Mutating a minibinder against an Imm33-like domain from Agrobacterium vitis

The target is an Imm33-like domain-containing protein from Agrobacterium vitis. Its binding site is a largely hydrophobic helix face, bordered by a loop and further helical surface.

Target sequence: MELLEDGRFCLGVSKAVRVLEEQISLCKKFDANLSPPSFEQLAVISDGLWEGDAVKGVRYPSPPHMSGWWLITDRYDGNTKSLKTVHIRHVTYQRPEITKYISLPFGFRFSSQDDEVWFDEKVALDR

Starting binder, 82 residues: QSIKEFLKLVLENFKEVFKEFGLDVSKFSPYLEGVSYYDLRKNPDKYVKSVSKEFGLSKEAQIILKRLLELMIFFYEEEFDN

Computed backbone of the complex, before any changes:
């Protein structure tokens, strides 16, 4: 990979700054600390995520290898055995439109369809 | 054409955001002079640690800098994977 191709590297930097700005802005709106998950941390996902279905996210306190995110669609059958884990990197690549929510701290929920965000104390206290 | 020039351009355009979190763009952009994409991709934490040590960055500023570098790498690689 070459860093010296001006247009492409410049474009990638602009996207990076825009995404970071959106994440910071959303956290500020809720007086919350920016809490970015590592790209190597895992998220729990349901069926429908890769198909582009609307996403309802919830971020639970979690061990260091987990981001805390559960990213659930209406295809989720309620059986936890149907859930999978994937790296945050894959979620960011496949569903870029939800990346603005992903740096919200533990306890936060979002709905991508309604573009809604809220804090849920019961989630924040769930170990 | 160096990564310094791109970082300087981007950081200048967003300096107000970084100032709010204690990151003064003018102090660290020369520090990144000559850094290649391959070096940055191989060990981005090295550069966060070096900048943080040199300029005394707060934990919050370190988080923001690391995230910026990670996103820059991610979007650069996305361009090449397509």
């Amino acid at each position: 990979m070459e860093l010296l191709e001006d247009g492409r590297f410049c474009l990638g930097v602009s996207k990076a700054v825009r995404v970071l700005e959106e994440q910071i802005s959303l956290c500020k709106k809720f007086d919350a600390n920016l809490s970015p998950p590592s790209f190597e941390q895992l998220a729990v996902i349901s069926d429908g995520l890769w198909e582009g279905d609307a996403v309802k996210g919830v971020r639970y306190p979690s061990p260091p290898h987990m981001s805390g995110w559960w990213l659930i669609t209406d295809r989720y059958d309620g059986n936890t055995k149907s859930l999978k884990t994937v790296h945050i990197r894959h979620v960011t690549y496949q569903r870029p439109e939800i990346t603005k929510y992903i740096s919200l701290p533990f306890g936060f929920r979002f709905s991508s369809q309604d573009d809604e965000v809220w804090f849920d104390e019961k989630v924040a206290l769930d170990r | 054409q160096s990564i310094k020039e791109f970082l300087k351009l981007v950081l200048e355009n967003f300096k107000e955001v970084f100032k709010e979190f204690g990151l003064d763009v003018s102090k660290f952009s020369p520090y990144l002079e000559g850094v290649s994409y391959y070096d940055l991709r191989k060990n981005p934490d090295k550069y966060v640690k070096s900048v943080s040590k040199e300029f005394g960055l707060s934990k919050e500023a370190q988080i923001i800098l690391k995230r910026l570098l990670e996103l820059m790498i991610f979007f650069y690689e996305e361009e090449f994977d397509n």

All structures here are predicted, and the binding outcomes are computed from them, not measured.

The site takes in the target's helical stretch from R8 to I24, loop residues between L34 and F39, and a patch around R89, T92 and Y93. The binder meets it mainly with helices 1 and 5. Mutations are always in the binder, and each trial starts from, and is compared with, the best design so far.

Trial 1 makes L68I, F74R and Y76I in helix 5. L68 rests on target L20, F74 on target F39, R89, T92 and Y93, and Y76 on target F9. The variant is predicted to bind worse and is dropped. No reliable pose emerges. An arginine near target R89 could be repelled, but any of the three changes may contribute.

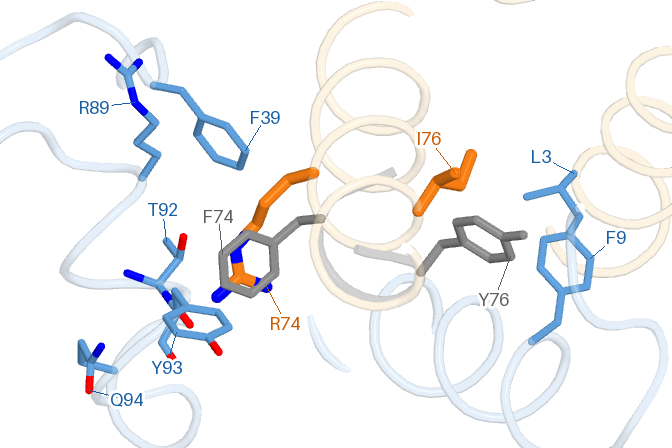
F74R and Y76I near target F9, F39, R89 and Y93, with old side chains gray, new ones orange and target residues blue. Throughout, dashed lines are the polar contacts of just the one model drawn; a bond that most other predictions lack is treated as absent in the text.

Trial 2 makes Y76L and F80Y, whose original residues touch target F9 and R8, respectively. The prediction flags a possible no-op for affinity, and neither is kept. L76 still meets target F9, so an aromatic ring seems optional there. Y80 only grazes the target's N-terminus, while binder E79 picks up target R8.

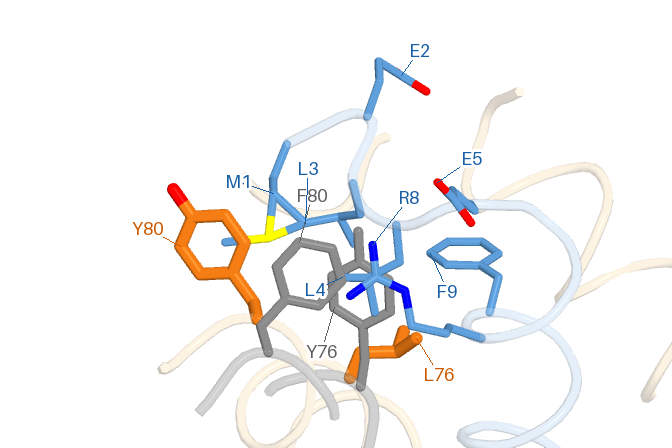
Y76L and F80Y near target M1, L3, L4, R8 and F9.

Trial 3 makes R67Q, L71T and F80Q. R67 lies against target L20 and P36 and hydrogen bonds to the P37 backbone, L71 covers target A16, V19 and L20, and F80 touches target R8. What this set does to predicted binding is weaken it, so it is discarded. The pose becomes uncertain. A small polar threonine plausibly suits the hydrophobic patch under L71 poorly, though that mutation is not isolated.

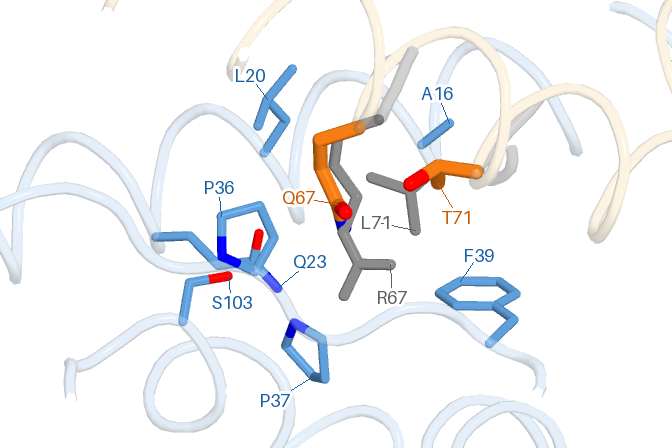
R67Q and L71T near target A16, L20, P36 and P37.

Trial 4 makes L9K in helix 1, where the leucine just brushes target C10. The expected effect on affinity is essentially none, and the leucine stays. K9 has no consistent target contact, which suggests little is at stake here in this pose.

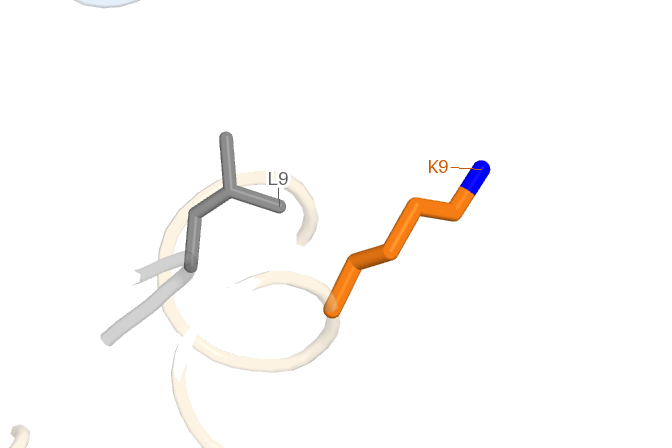
L9K, with the old binder laid onto the new pose and no target residue close enough to draw.

Trial 5 makes I3Y in helix 1, where the isoleucine lightly touches target F9. With this mutation, predicted affinity rises, and the variant becomes the best design so far. Y3 itself makes no lasting target contact, but the pose shifts. Binder S2 gains target F9, F6 gains target G12, and I63 gains target L34. Binder Y76 leaves target F9, and E79 loses its salt bridge to target K15. The benefit seems indirect, perhaps from how the binder now seats.

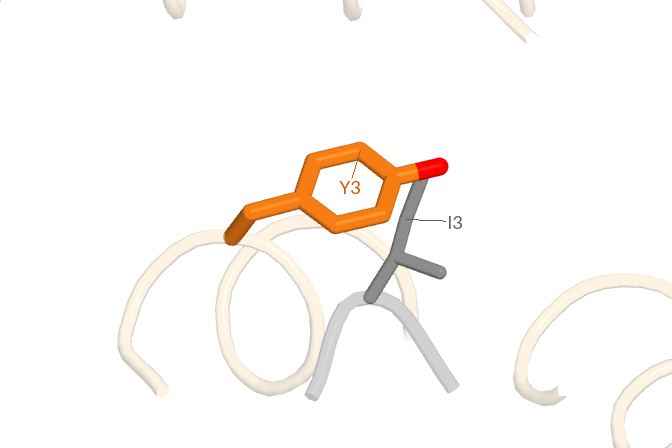
I3Y, with the old binder laid onto the new pose and no target residue within drawing range.

Trial 6 makes E70I, F75Y and E78P in helix 5. E70 skims the target loop at P37 to F39, F75 covers target G12, K15, A16 and V19, and E78 forms a salt bridge with target K15 and touches target Y93. Predicted binding goes down sharply, and the set is dropped. The model finds no convincing pose. Proline is a natural suspect, since it lacks the backbone NH that a helix uses for hydrogen bonding.

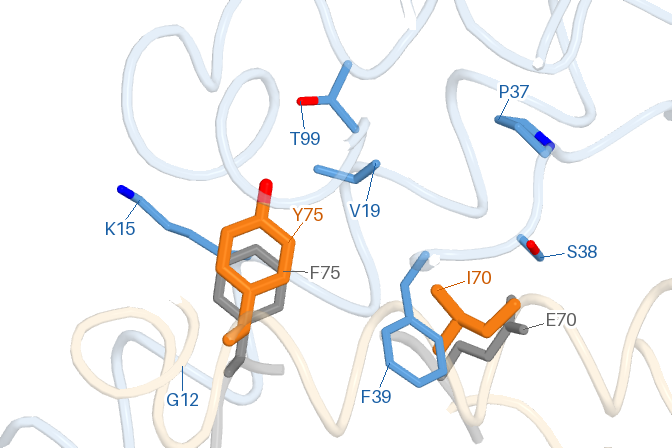
F75Y and E70I near target G12, K15, V19, S38 and F39.

Trial 7 makes E5D, I64E and E78M. E5 lies against target F9, I64 against target I24, and E78 against target K15 and Y93. The variant is predicted to bind far worse and is set aside. Its placement is too uncertain to read contacts from. A charge beside hydrophobic target I24 may be costly, and aspartate favors helices less than glutamate does.

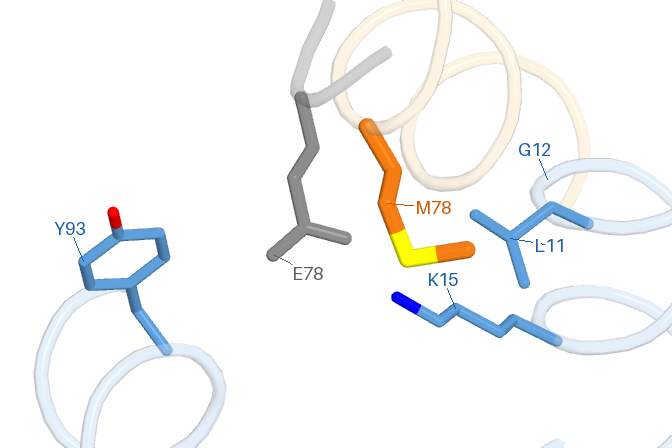
E78M near target G12, K15 and Y93, with the variant laid onto the earlier design's pose.

Trial 8 pairs F75Y with E79L. F75 covers target G12, K15, A16 and V19, while E79 only grazes target F9, L11 and G12. The prediction flags a possible large affinity gain, and both mutations are carried forward. Y75 keeps the same four partners. L79 nestles against target R8 and F9, with a backbone hydrogen bond to R8, and binder L9 also reaches target F9. Leucine probably suits that ring and the arginine's aliphatic stem better than glutamate does, although neither mutation is tested alone. Tyrosine at 75 is evidently tolerated, pointing to the other mutations in trial 6.

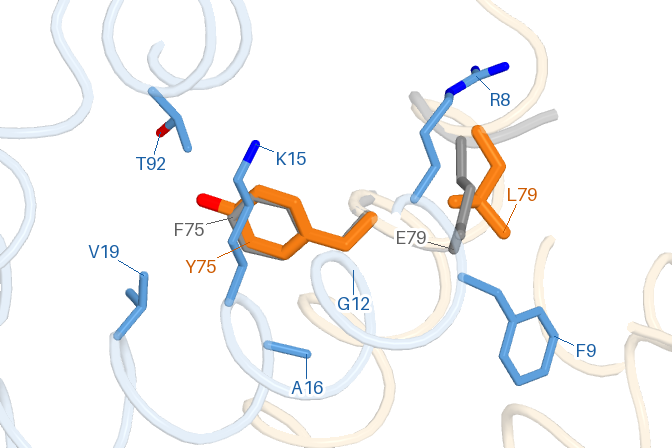
F75Y and E79L near target R8, F9, G12, K15, A16 and V19.

Trial 9 makes F74Y and D81K. F74 sits among target F39, R89, T92 and Y93, and D81 lightly touches target R8 and Y93. The pair greatly weakens predicted binding and is dropped. Y74 loses target R89 but hydrogen bonds to the target Y93 backbone, and K81 leans on target Y93. Binder E70 loses target F39, and E78 loses its salt bridge. A lysine near target R8 might be unfavorable, but the two effects are not separated here.

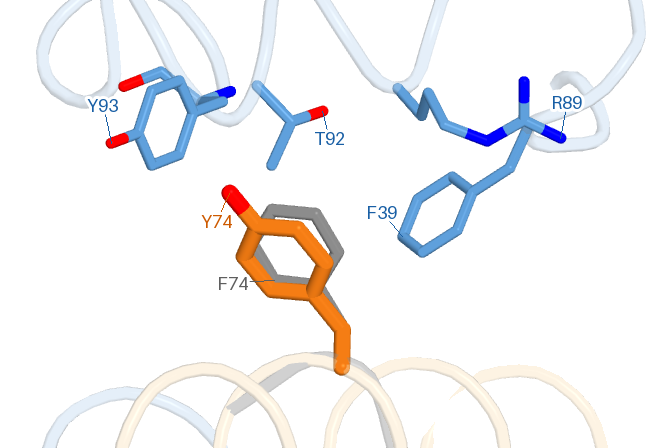
F74Y beside target F39, R89, T92 and Y93.

Trial 10 makes K8N in helix 1, R41K in helix 3 and N82Q at the C-terminus. None of the original residues holds a steady target contact. The computed effect on affinity is strongly detrimental, and none is kept. The replacements make no steady contacts either, so the interface does not explain this result.

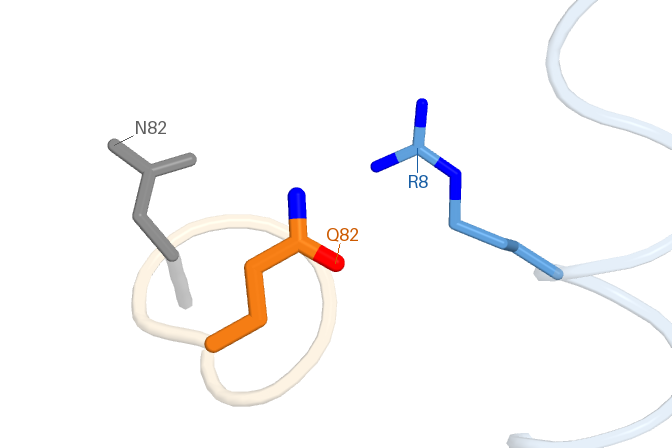
N82Q near target R8.

Trial 11 makes F6I, F14G and E77L. In helix 1, F6 covers target F9, G12 and V13, and F14 covers target V17, L20 and E21. E77 has no regular partner on the target. With these mutations, predicted affinity falls steeply, and they are discarded. I6 retains only target F9, G14 scarcely reaches target V17, and L77 stays unengaged. Despite a few new contacts elsewhere, removing two large rings probably leaves the hydrophobic face poorly covered, and glycine may loosen the helix.

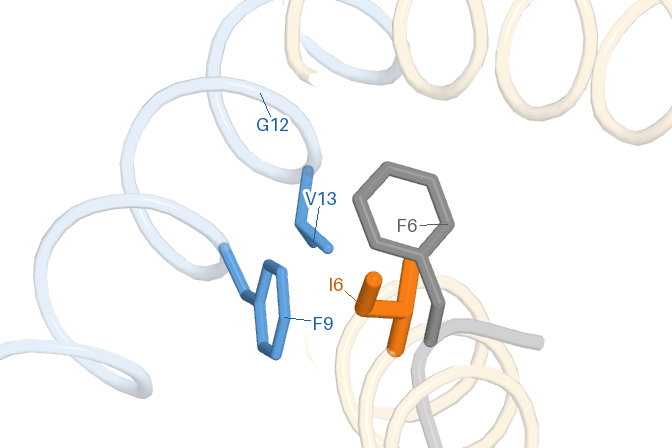
F6I beside target F9, G12 and V13.

Trial 12 makes L79W alone. The leucine rests on target R8 and F9, with a backbone hydrogen bond to R8. Predicted binding goes down a long way, so leucine stays. W79 touches both residues, but the hydrogen bond is gone. The bulky indole may keep the backbone from approaching closely, so hydrophobicity alone seems insufficient here.

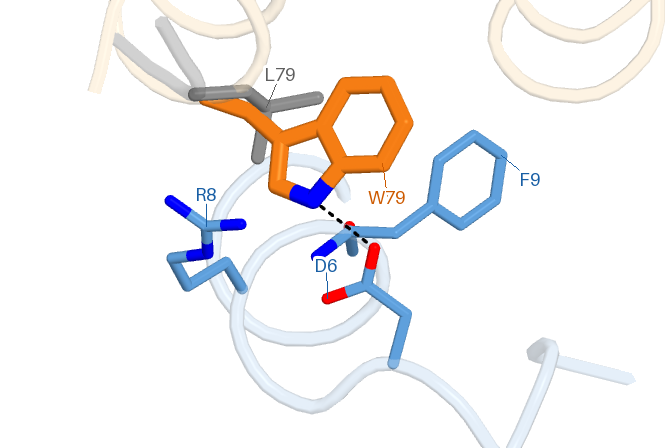
L79W near target D6, R8 and F9.

Trial 13 makes L9K, S26D and R67A. L9 now touches target F9 and V13, S26 in helix 2 has no steady target contact, and R67 meets target L20, P36 and the P37 backbone. The variant is predicted to bind better and becomes the best design so far. K9 keeps both partners, presumably through its aliphatic stem, and D26 remains unengaged. A67 touches only target P36, but binder K66 now meets that proline and hydrogen bonds to target S38, while I63 regains target L34. Alanine may let the helix settle against the loop, though the credit belongs to the set.

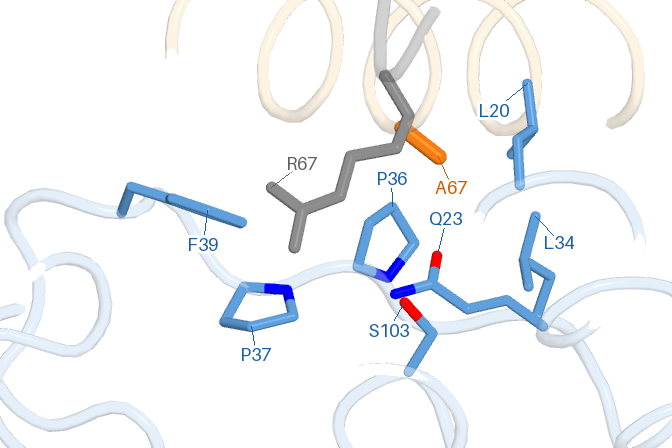
R67A near target L20, L34, P36 and P37.

Trial 14 makes F6L, F74Y and E78R. F6 covers target F9, G12 and V13, F74 occupies the patch between target F39 and Y93, and E78 pairs with target K15. The prediction flags a possible large affinity loss, and the set is dropped. No dependable pose results. Arginine at 78 could repel target K15, and leucine at 6 may cover less than the ring does.

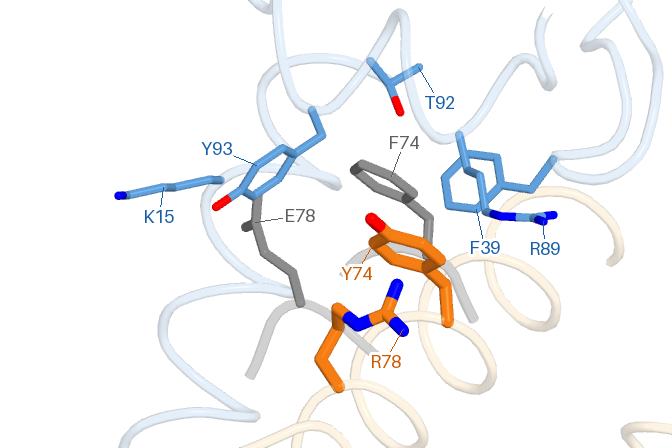
F74Y and E78R near target K15, F39, R89, T92 and Y93.

Trial 15 makes E5R, F6M and I64F. E5 touches target F9, F6 spans target F9, G12 and V13, and I64 skims target L20, I24 and L34. Together they weaken predicted binding markedly and are not kept. R5 forms a salt bridge with target D6, and F64 settles on target L20 and I24. However, M6 loses target G12, binder K9 loses target V13, and I63 loses target L34. The new contacts may come at the expense of overall fit.

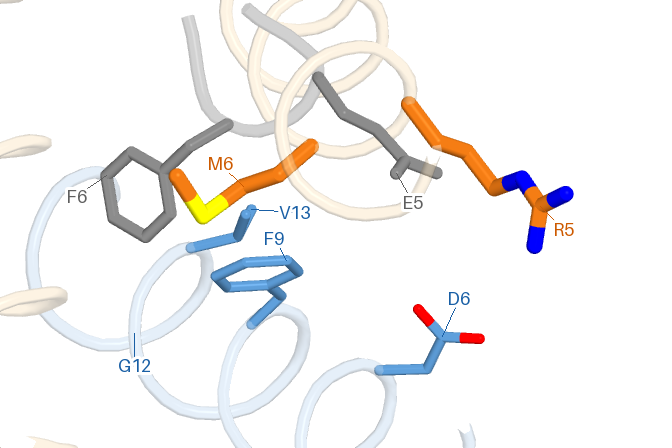
F6M and E5R near target D6, F9, G12 and V13.

Trial 16 makes E78S, at the glutamate paired with target K15. No real effect on affinity is expected, and E78 stays. S78 gives up the salt bridge and only brushes target R8. That bridge apparently contributes little, so its loss alone is an unlikely explanation for the earlier setbacks involving this position.

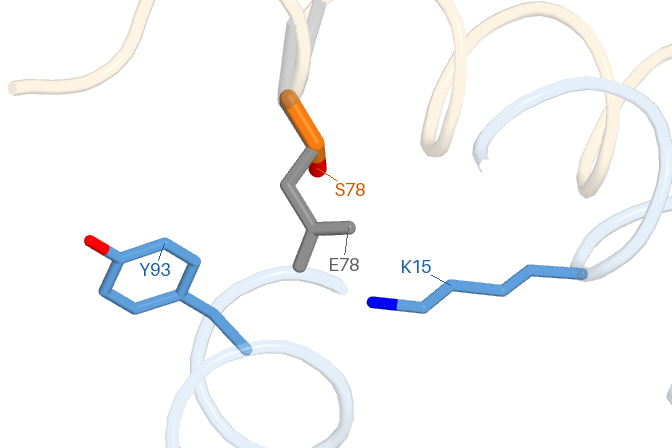
E78S near target K15 and Y93.

Trial 17 makes F74Y alone, where the phenylalanine contacts target F39, R89, T92 and Y93. With this mutation, predicted affinity holds, and F74 is retained. Y74 keeps the first three partners and hydrogen bonds to the target Y93 backbone. Either ring seems acceptable. This points to the accompanying mutations in trial 14 and, less firmly because the background differs, to D81K in trial 9.

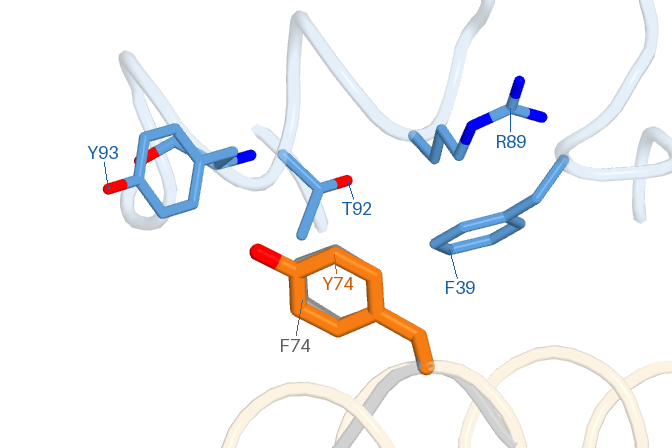
F74Y among target F39, R89, T92 and Y93.

Trial 18 makes F6W, N13L and F74E. F6 covers target F9, G12 and V13, N13 touches target V17, and F74 fills the patch between target F39 and Y93. Predicted binding goes down heavily, and the set is dropped. L13 adds target V13, but W6 loses target G12, and E74 loses target T92 and Y93. Binder E5, K9 and F14 also shed contacts. Glutamate probably cannot replace the ring's broad surface, even beside target R89, and tryptophan may displace helix 1.

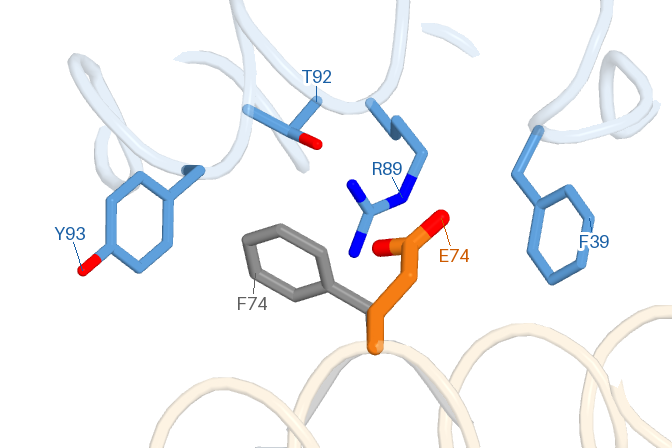
F74E beside target F39, R89, T92 and Y93.

The best design overall comes from trial 13 and carries I3Y, L9K, S26D, R67A, F75Y and E79L. Its modelled interface is confident, and it is predicted to bind far better than the start.

Final sequence: QSYKEFLKKVLENFKEVFKEFGLDVDKFSPYLEGVSYYDLRKNPDKYVKSVSKEFGLSKEAQIILKALLELMIFYYEELFDN

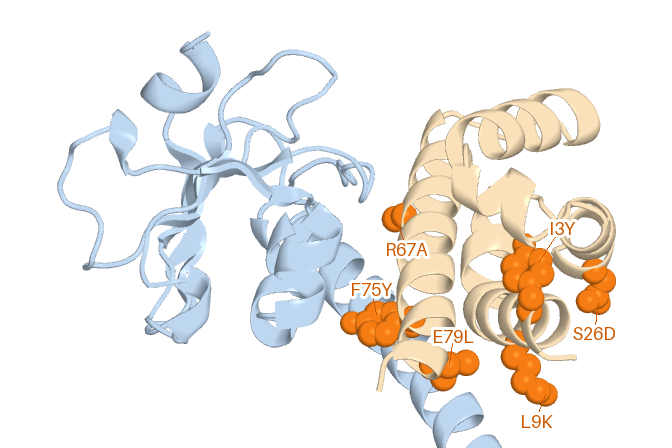
The final complex, with the target pale blue, the binder pale orange and side chains that differ from the start as orange spheres.

The predictions favor a binder that covers the target's hydrophobic helix with two helices of its own. On helix 1, F6 spans target F9, G12 and V13, and F14 spans target V17, L20 and E21. Every variant replacing F6 loses predicted affinity, though always alongside other mutations. On helix 5, the favored designs have leucines at 68 and 71 over target L20, an aromatic ring at 75 over target K15, A16 and V19, and phenylalanine or tyrosine at 74 against target F39, R89 and T92. Leucine is favored at 79, beside target R8 and F9. At the target loop, the best design uses a small A67, with I63, K66 and E70 around it. Tyrosine at 3 appears to help indirectly, while the E78 salt bridge looks optional.

The clearest thing to avoid is tryptophan at 79. Combined mutations also argue, less firmly, against charges at 64 and 74, a small polar residue at 71, glycine at 14, proline or arginine at 78, and lysine at 81. In these predictions, close hydrophobic fit appears to matter more than added bulk or an extra salt bridge.